Target, a LytR/AlgR family response regulator transcription factor from Chryseobacterium: MNRKVFIQEIVYFESRGNDVKMVLASSESIISKSTITDVEALLSGKNFVRIHRSFIINAQFVTAFNSNEVLLGIHHIPVGRSYKNEFNAFVTRISKGSVN

Starting nanobody, numbered sequentially along the chain: QVQLQESGGGLEQPGGSLRLSCATSGVSIRYLIMGWYRQAPGKQRELVATFGRSGRTNYADFVEGRFTISRDNAKNTVYLQMNGLRPEDTAVYYCHAELLNPLRDELLIYWGQGTQVTVSS

Modelled complex:
Amino acid sequence: MNRKVFIQEIVYFESRGNDVKMVLASSESIISKSTITDVEALLSGKNFVRIHRSFIINAQFVTAFNSNEVLLGIHHIPVGRSYKNEFNAFVTRISKGSVN
Amino acid sequence: QVQLQESGGGLEQPGGSLRLSCATSGVSIRYLIMGWYRQAPGKQRELVATFGRSGRTNYADFVEGRFTISRDNAKNTVYLQMNGLRPEDTAVYYCHAELLNPLRDELLIYWGQGTQVTVSS
Repeated sequence: MNRKVFIQEIVYFESRGNDVKMVLASSESIISKSTITDVEALLSGKNFVRIHRSFIINAQFVTAFNSNEVLLGIHHIPVGRSYKNEFNAFVTRISKGSVN
Repeated sequence: QVQLQESGGGLEQPGGSLRLSCATSGVSIRYLIMGWYRQAPGKQRELVATFGRSGRTNYADFVEGRFTISRDNAKNTVYLQMNGLRPEDTAVYYCHAELLNPLRDELLIYWGQGTQVTVSS
């Protein structure tokens, strides 16, 4: 069946090598044949953050975080060592809120 | 509306060749990830080949060297050249397209109706 997914419904993306799993707020998972790098580029400026080589998260769903992981409700997403800058930018944004 | 129309299926002998076509309307195929899947009776649908937006191709292991996916942007059509056909290639072949549209915040997935490929034993 053909499918439409609004990106606001996506909680996170998980790379599976040649494709990505999209986990929806409904708890459904859908496979996209995009690469995680393509997804990152296409979602630039859309409240999504790549925090791991294998994960892009929707900042809208974050419920908690520490230096090593982010919680999106029940989902635990690790912060990759090479993604600390993106993670720090995310933390700064949450701490300060919207600015001019 | 995006529509996918497969053609080129049929009956072949082992070792023979077929070329499948997927004519696409409603969007330029250069914006799509295009692919071919197949489903034999009683089996799950499985990936055969993909053609990415940048032209990168990927093939399932069972294809190795026998099939080639290609794209003709001018005809808005994707092809699957199938050589060295075997009885186990008998299946319905489906065209598949994926569009991630950042201007509309949408991911869209499309399927064709399928075209039958039969390779005699």

All structures and binding outcomes here were computed rather than measured.

## Variant 1: I29->V

Computed I29->V against the starting design, the initial reference; the outcome was flat for binding. Neither side chain at this CDR1 position kept a steady contact with the target, which probably explained the indifference. The edit was not kept.

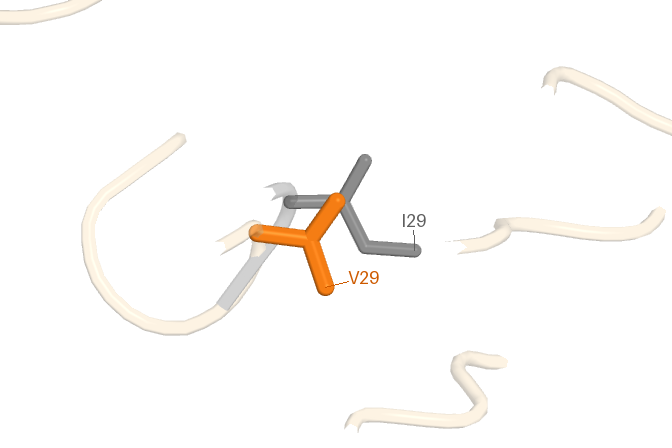
I29->V, with the old side chain gray and the new one orange; target residues, blue in close-ups, are too distant to appear. Here and below, any dashes link polar atoms that lie close in one sampled model; a bond that most other predictions lack is treated as absent in the text.

## Variant 2: E98->H

For the E98->H variant, the predicted strength of binding shrank sharply. In the reference, E98 of CDR3 lay against target S32 and hydrogen-bonded to it and to the backbone of target K33. With histidine, no reliable bound arrangement emerged, perhaps because the ring could not reproduce the carboxylate's hydrogen bonds. E98 stayed.

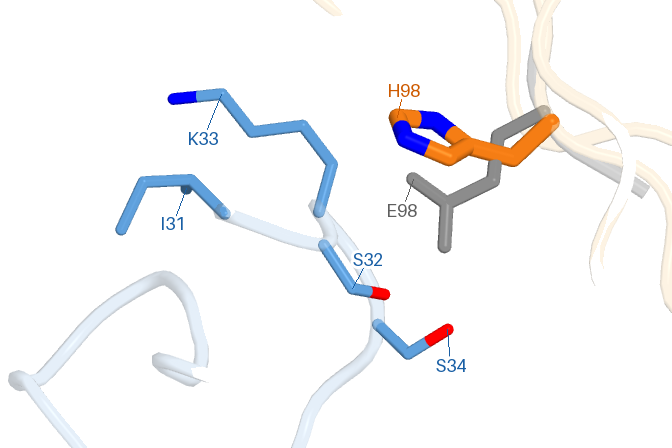
E98->H overlaid on the reference pose, with target I31, S32, K33 and S34.

## Variant 3: E98->Y/P102->E

In the presence of E98->Y/P102->E, modelled binding appeared greatly diminished. These CDR3 edits replaced the glutamate that bonded to target S32 and K33, and a proline that touched target L42 and made a backbone hydrogen bond to target K46. The variant could not be placed with confidence, and the two effects could not be separated. Both edits were dropped.

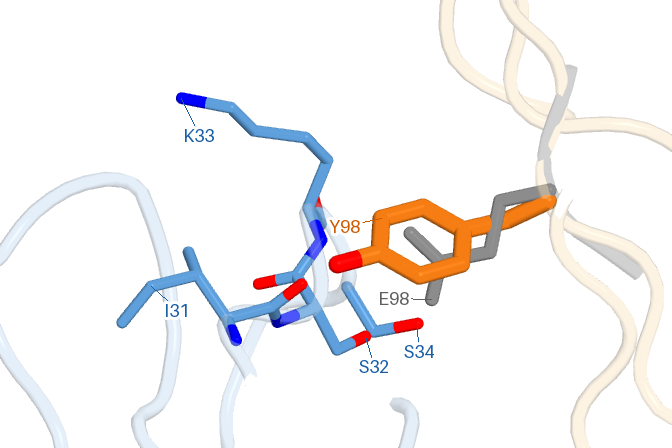
E98->Y overlaid on the reference pose, with target I31, S32, K33 and S34.

## Variant 4: L100->Y

The L100->Y variant's affinity was estimated to be far lower than that of the reference. L100 in CDR3 had rested on L42 of a target helix, whereas tyrosine left the binding geometry uncertain. Either its bulk or its polar hydroxyl might have suited this nonpolar surface poorly. The reference stood.

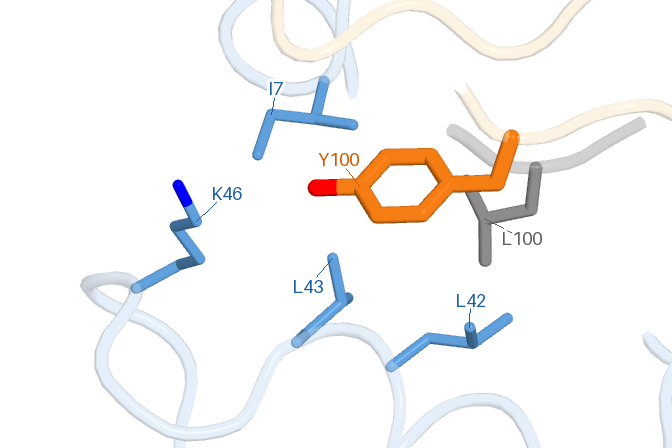
L100->Y with target I7, L42, L43 and K46.

## Variant 5: L100->F

Re: L100->F, the nanobody was predicted to bind more tightly. Where leucine had reached only target L42, phenylalanine contacted target I7, L42 and L43, and binder D105 gained packing against target K46. An aromatic ring evidently fitted this hydrophobic patch, suggesting that tyrosine's difficulty had been its hydroxyl, a group costly to bury without a partner. This variant became the reference.

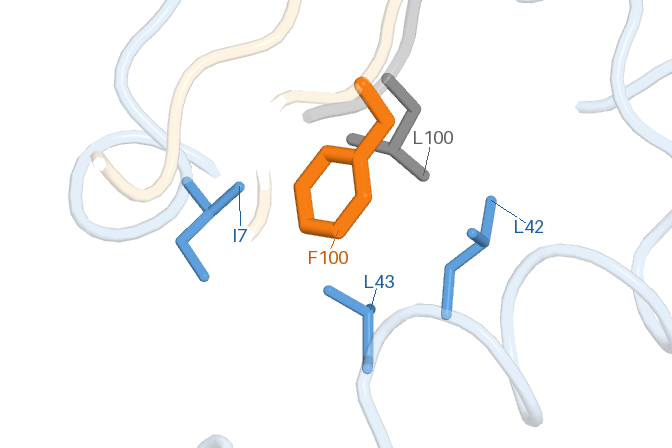
L100->F with target I7, L42 and L43.

## Variant 6: R104->P/L108->N

Computed R104->P/L108->N against the reference; the outcome was strongly negative for binding. In CDR3, P104 leaned on target F6, which arginine had only grazed, and N108 touched target K4 as leucine had. Binder E98 gained packing against target K33, but binder P102 lost its backbone hydrogen bond to target K46. Proline may have strained the loop, though the paired edits left the cause open. Neither was kept.

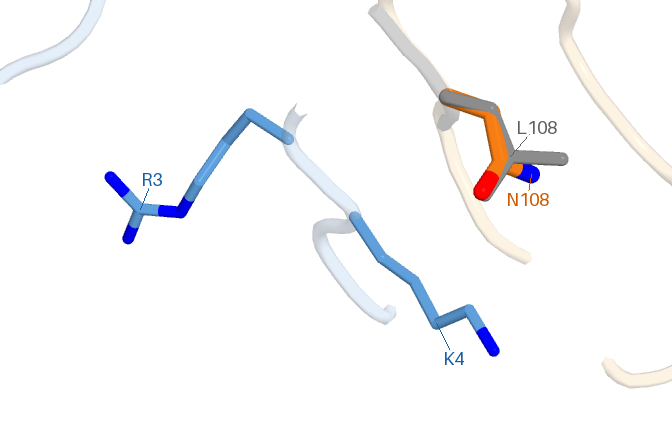
L108->N with target R3 and K4.

## Variant 7: I33->W

For the I33->W variant, the computed strength of binding shrank. This CDR1 residue gave up its contacts with target K33 and S34 for packing and a hydrogen bond with target D38. Binder Y37, H96 and E98 gained packing against target K33, but the additions apparently did not replace isoleucine's fit on that loop. I33 stayed.

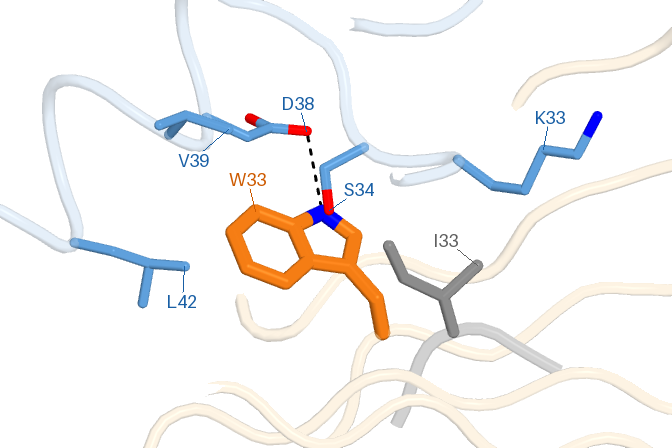
I33->W with target K33, S34, D38, V39 and L42.

## Variant 8: I33->T

In the presence of I33->T, predicted binding appeared severely diminished. The smaller, more polar threonine held on to target K33 but not S34, and binder F100 lost target L43. Binder Y37 and H96 picked up target K33, and binder Y59 made a backbone hydrogen bond to target N18. Both replacements of the isoleucine had lost target S34, suggesting that this contact mattered. The edit was discarded.

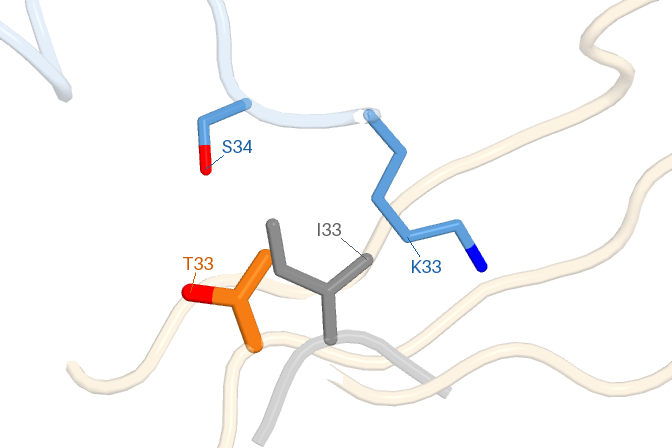
I33->T with target K33 and S34.

## Variant 9: D105->G

The D105->G variant's affinity was estimated to be lower than that of the reference. Glycine preserved the main-chain hydrogen bond between this CDR3 position and target I7. It gave up aspartate's packing against target I7 and K46, hydrogen bond to target Q8 and salt bridge with target K46. Those losses, perhaps with added flexibility, plausibly explained the decline. D105 was retained.

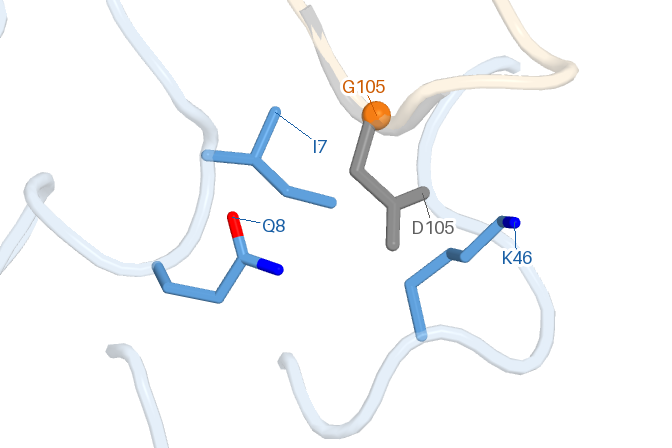
D105->G with target I7, Q8 and K46.

## Variant 10: L108->Y

Re: L108->Y, the nanobody was expected to bind more loosely. Tyrosine lay against target K4 just as leucine had, and binder N58 gained a hydrogen bond to target N18. The contacts did not explain the decline, and the reference stood.

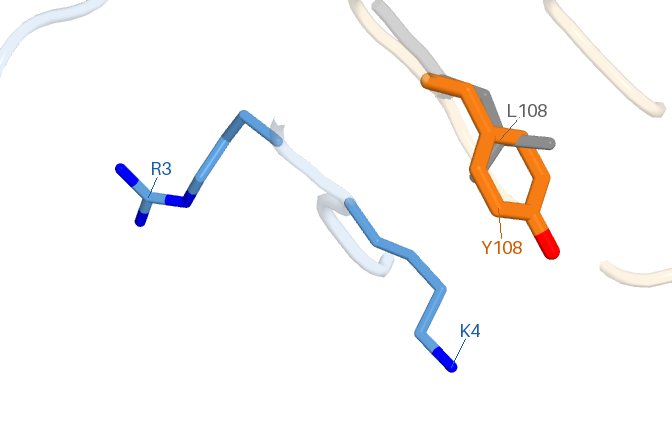
L108->Y with target R3 and K4.

## Variant 11: L107->K

Computed L107->K against the reference; the outcome was heavily negative for binding. L107 in CDR3 had paired its backbone with that of target V5 and set its side chain on target M22, both strand residues. Lysine yielded no dependable pose, probably because it brought a charge to a hydrophobic surface. It was not kept.

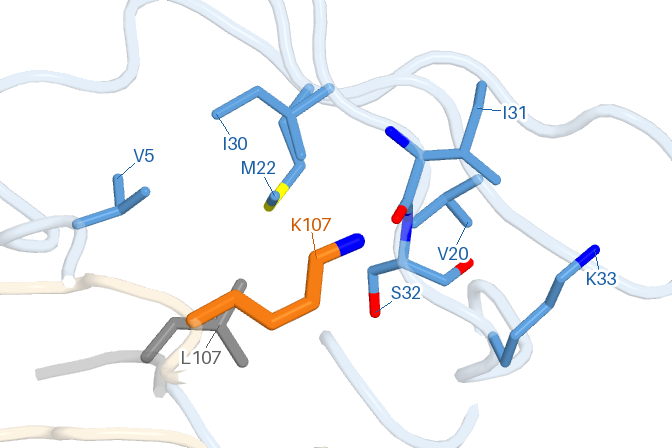
L107->K overlaid on the reference pose, with target V5, V20, M22 and I30 to K33.

## Variant 12: P102->L/D105->M

For the P102->L/D105->M variant, the predicted strength of binding grew. L102 contacted target L42 in place of proline's backbone hydrogen bond to target K46. M105 kept the main-chain bond to target I7 and lay against target I7, Q8 and K46, without aspartate's side-chain hydrogen bond or salt bridge.

Elsewhere, binder L47 and E98 gained packing against target K33, as did binder I109 against target R3, while binder F100 lost target L43. Nonpolar coverage seemed to outweigh the lost polar bonds, although neither edit could be credited alone. Both were carried into the new reference.

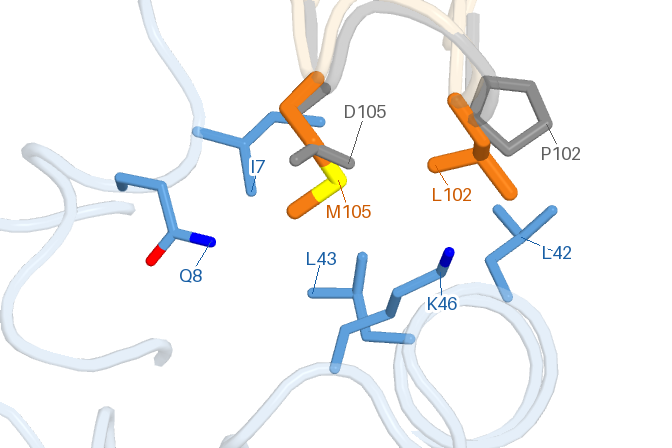
P102->L/D105->M with target I7, Q8, L42, L43 and K46.

## Variant 13: L108->Y

In the presence of L108->Y, now on the updated reference, modelled binding appeared essentially unaffected. Tyrosine again kept leucine's contact with target K4. Binder L107 gained packing against target V5, while binder E106 lost its salt bridge with target K4. The edit's earlier cost thus seemed to depend on the surrounding loop. L108 stayed.

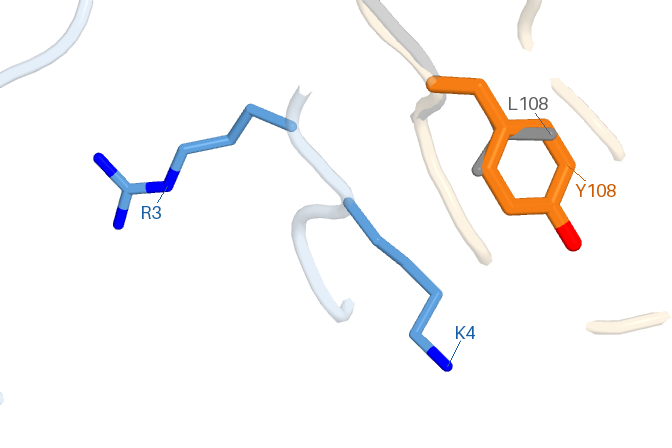
L108->Y with target R3 and K4.

## Variant 14: L107->Y

The L107->Y variant's affinity was estimated to be higher than that of the reference. Tyrosine retained the backbone pairing with target V5 and the contact with target M22, and added packing against target V5 and S32. Binder F100 exchanged target I7 for M22, and binder L47 lost target K33. The broad, uncharged ring probably covered the target's strands more fully than leucine had. This variant became the reference.

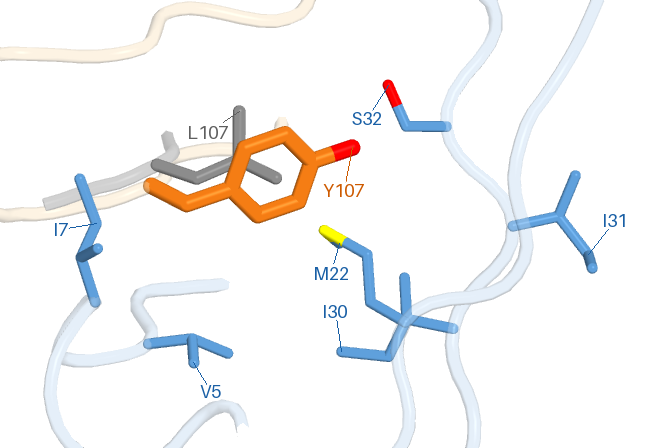
L107->Y with target V5, I7, M22, I30, I31 and S32.

## Variant 15: R104->P

Re: R104->P alone, the nanobody was predicted to bind more loosely. Neither residue made a lasting target contact, but nearby binder L102 came away from target L42. Proline restricts the backbone, so the cost may have arisen through the shape of CDR3. R104 was retained.

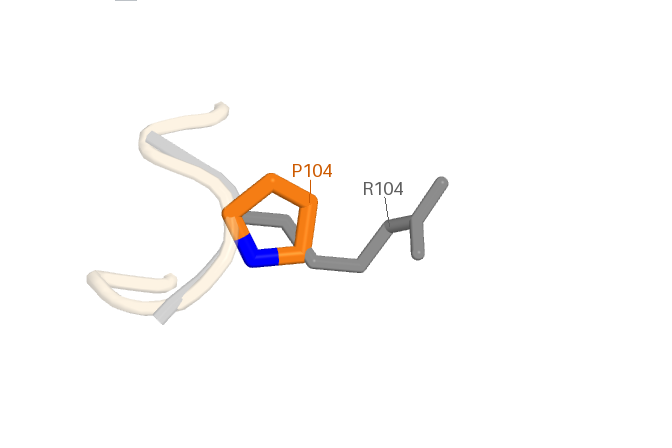
R104->P, with no target residue near enough to be drawn.

## Variant 16: L102->R/L108->A

Computed L102->R/L108->A against the reference; the outcome was about flat for binding. R102 traded leucine's packing against target L42 for hydrogen bonds to the backbone of target L42 and S44, while placing its positive charge near target K46. A108 still touched target K4, and binder F100 gained target S32. Gains and losses may have cancelled, and neither edit was kept.

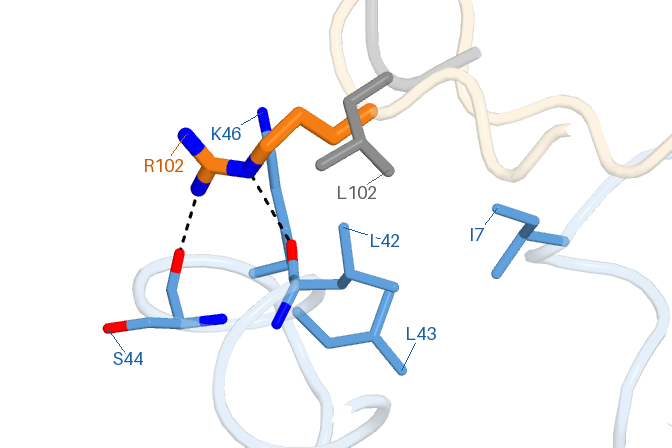
L102->R with target I7, L42, L43, S44 and K46.

## Variant 17: L108->G

For the L108->G variant, the predicted strength of binding persisted. Leucine had rested on target K4, whereas glycine only brushed target R3 and K4. Binder E106, Y107 and I109 also lost packing against target K4, S32 and R3, respectively. These contacts apparently contributed little on balance. The reference stood.

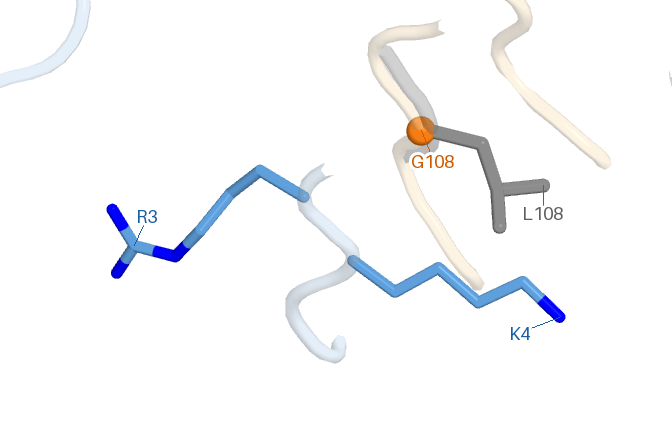
L108->G with target R3 and K4.

## Variant 18: E98->R

In the presence of E98->R, computed binding appeared greatly diminished. Glutamate had packed against and hydrogen-bonded to target S32 and K33, the latter through the lysine's backbone. Arginine gave no trustworthy complex, plausibly because it removed the carboxylate and brought a positive charge toward that lysine. E98 stayed.

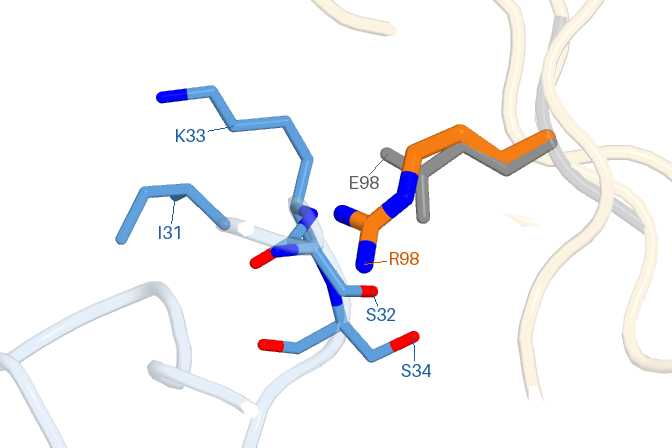
E98->R overlaid on the reference pose, with target I31, S32, K33 and S34.

## Final design

The best design overall was variant 14, carrying L100->F/P102->L/D105->M/L107->Y: QVQLQESGGGLEQPGGSLRLSCATSGVSIRYLIMGWYRQAPGKQRELVATFGRSGRTNYADFVEGRFTISRDNAKNTVYLQMNGLRPEDTAVYYCHAELFNLLRMEYLIYWGQGTQVTVSS

It was predicted to bind far better than the starting nanobody, and its interface was modelled with confidence.

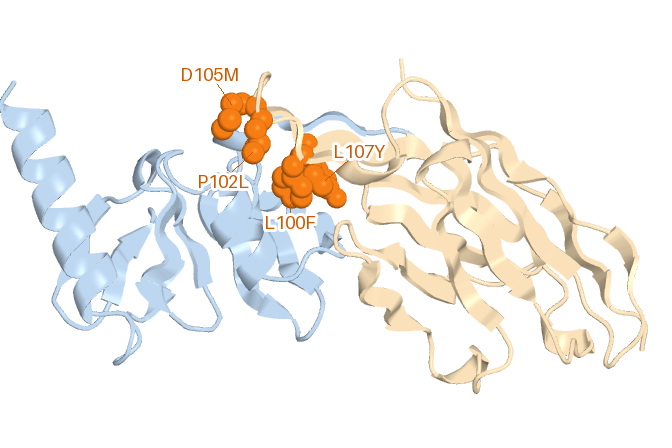
The whole final complex, with the target pale blue, the binder pale orange and side chains that differ from the start as orange spheres.

## What the predictions favored

The predictions favored a CDR3 that paired its backbone with the target's N-terminal segment and covered the adjoining hydrophobic surface. Binder M105, Y107 and I109 made main-chain hydrogen bonds to target I7, V5 and R3, respectively. Phenylalanine was preferred at binder position 100, where it ended up against target F13, M22 and L42, and tyrosine at 107, over target V5, M22 and S32. The nonpolar binder residues L102 and M105 were favored as a pair, though arginine at 102 was tolerated alongside alanine at 108.

Around target S32 to S34, the preferred binder residues were the originals: E98 for its hydrogen-bonding carboxylate and I33 for its medium-sized hydrophobic side chain. Binder position 29 accepted valine, and 108 tolerated sizes from glycine to tyrosine in the later references. Binder T50, R53, N58, E106, I109 and W111 also contacted the target but were never edited, so their preferences remained unknown.

On the binder, the predictions argued against replacing E98, and against tryptophan or threonine at 33, tyrosine at 100, proline at 104, glycine at 105 and lysine at 107.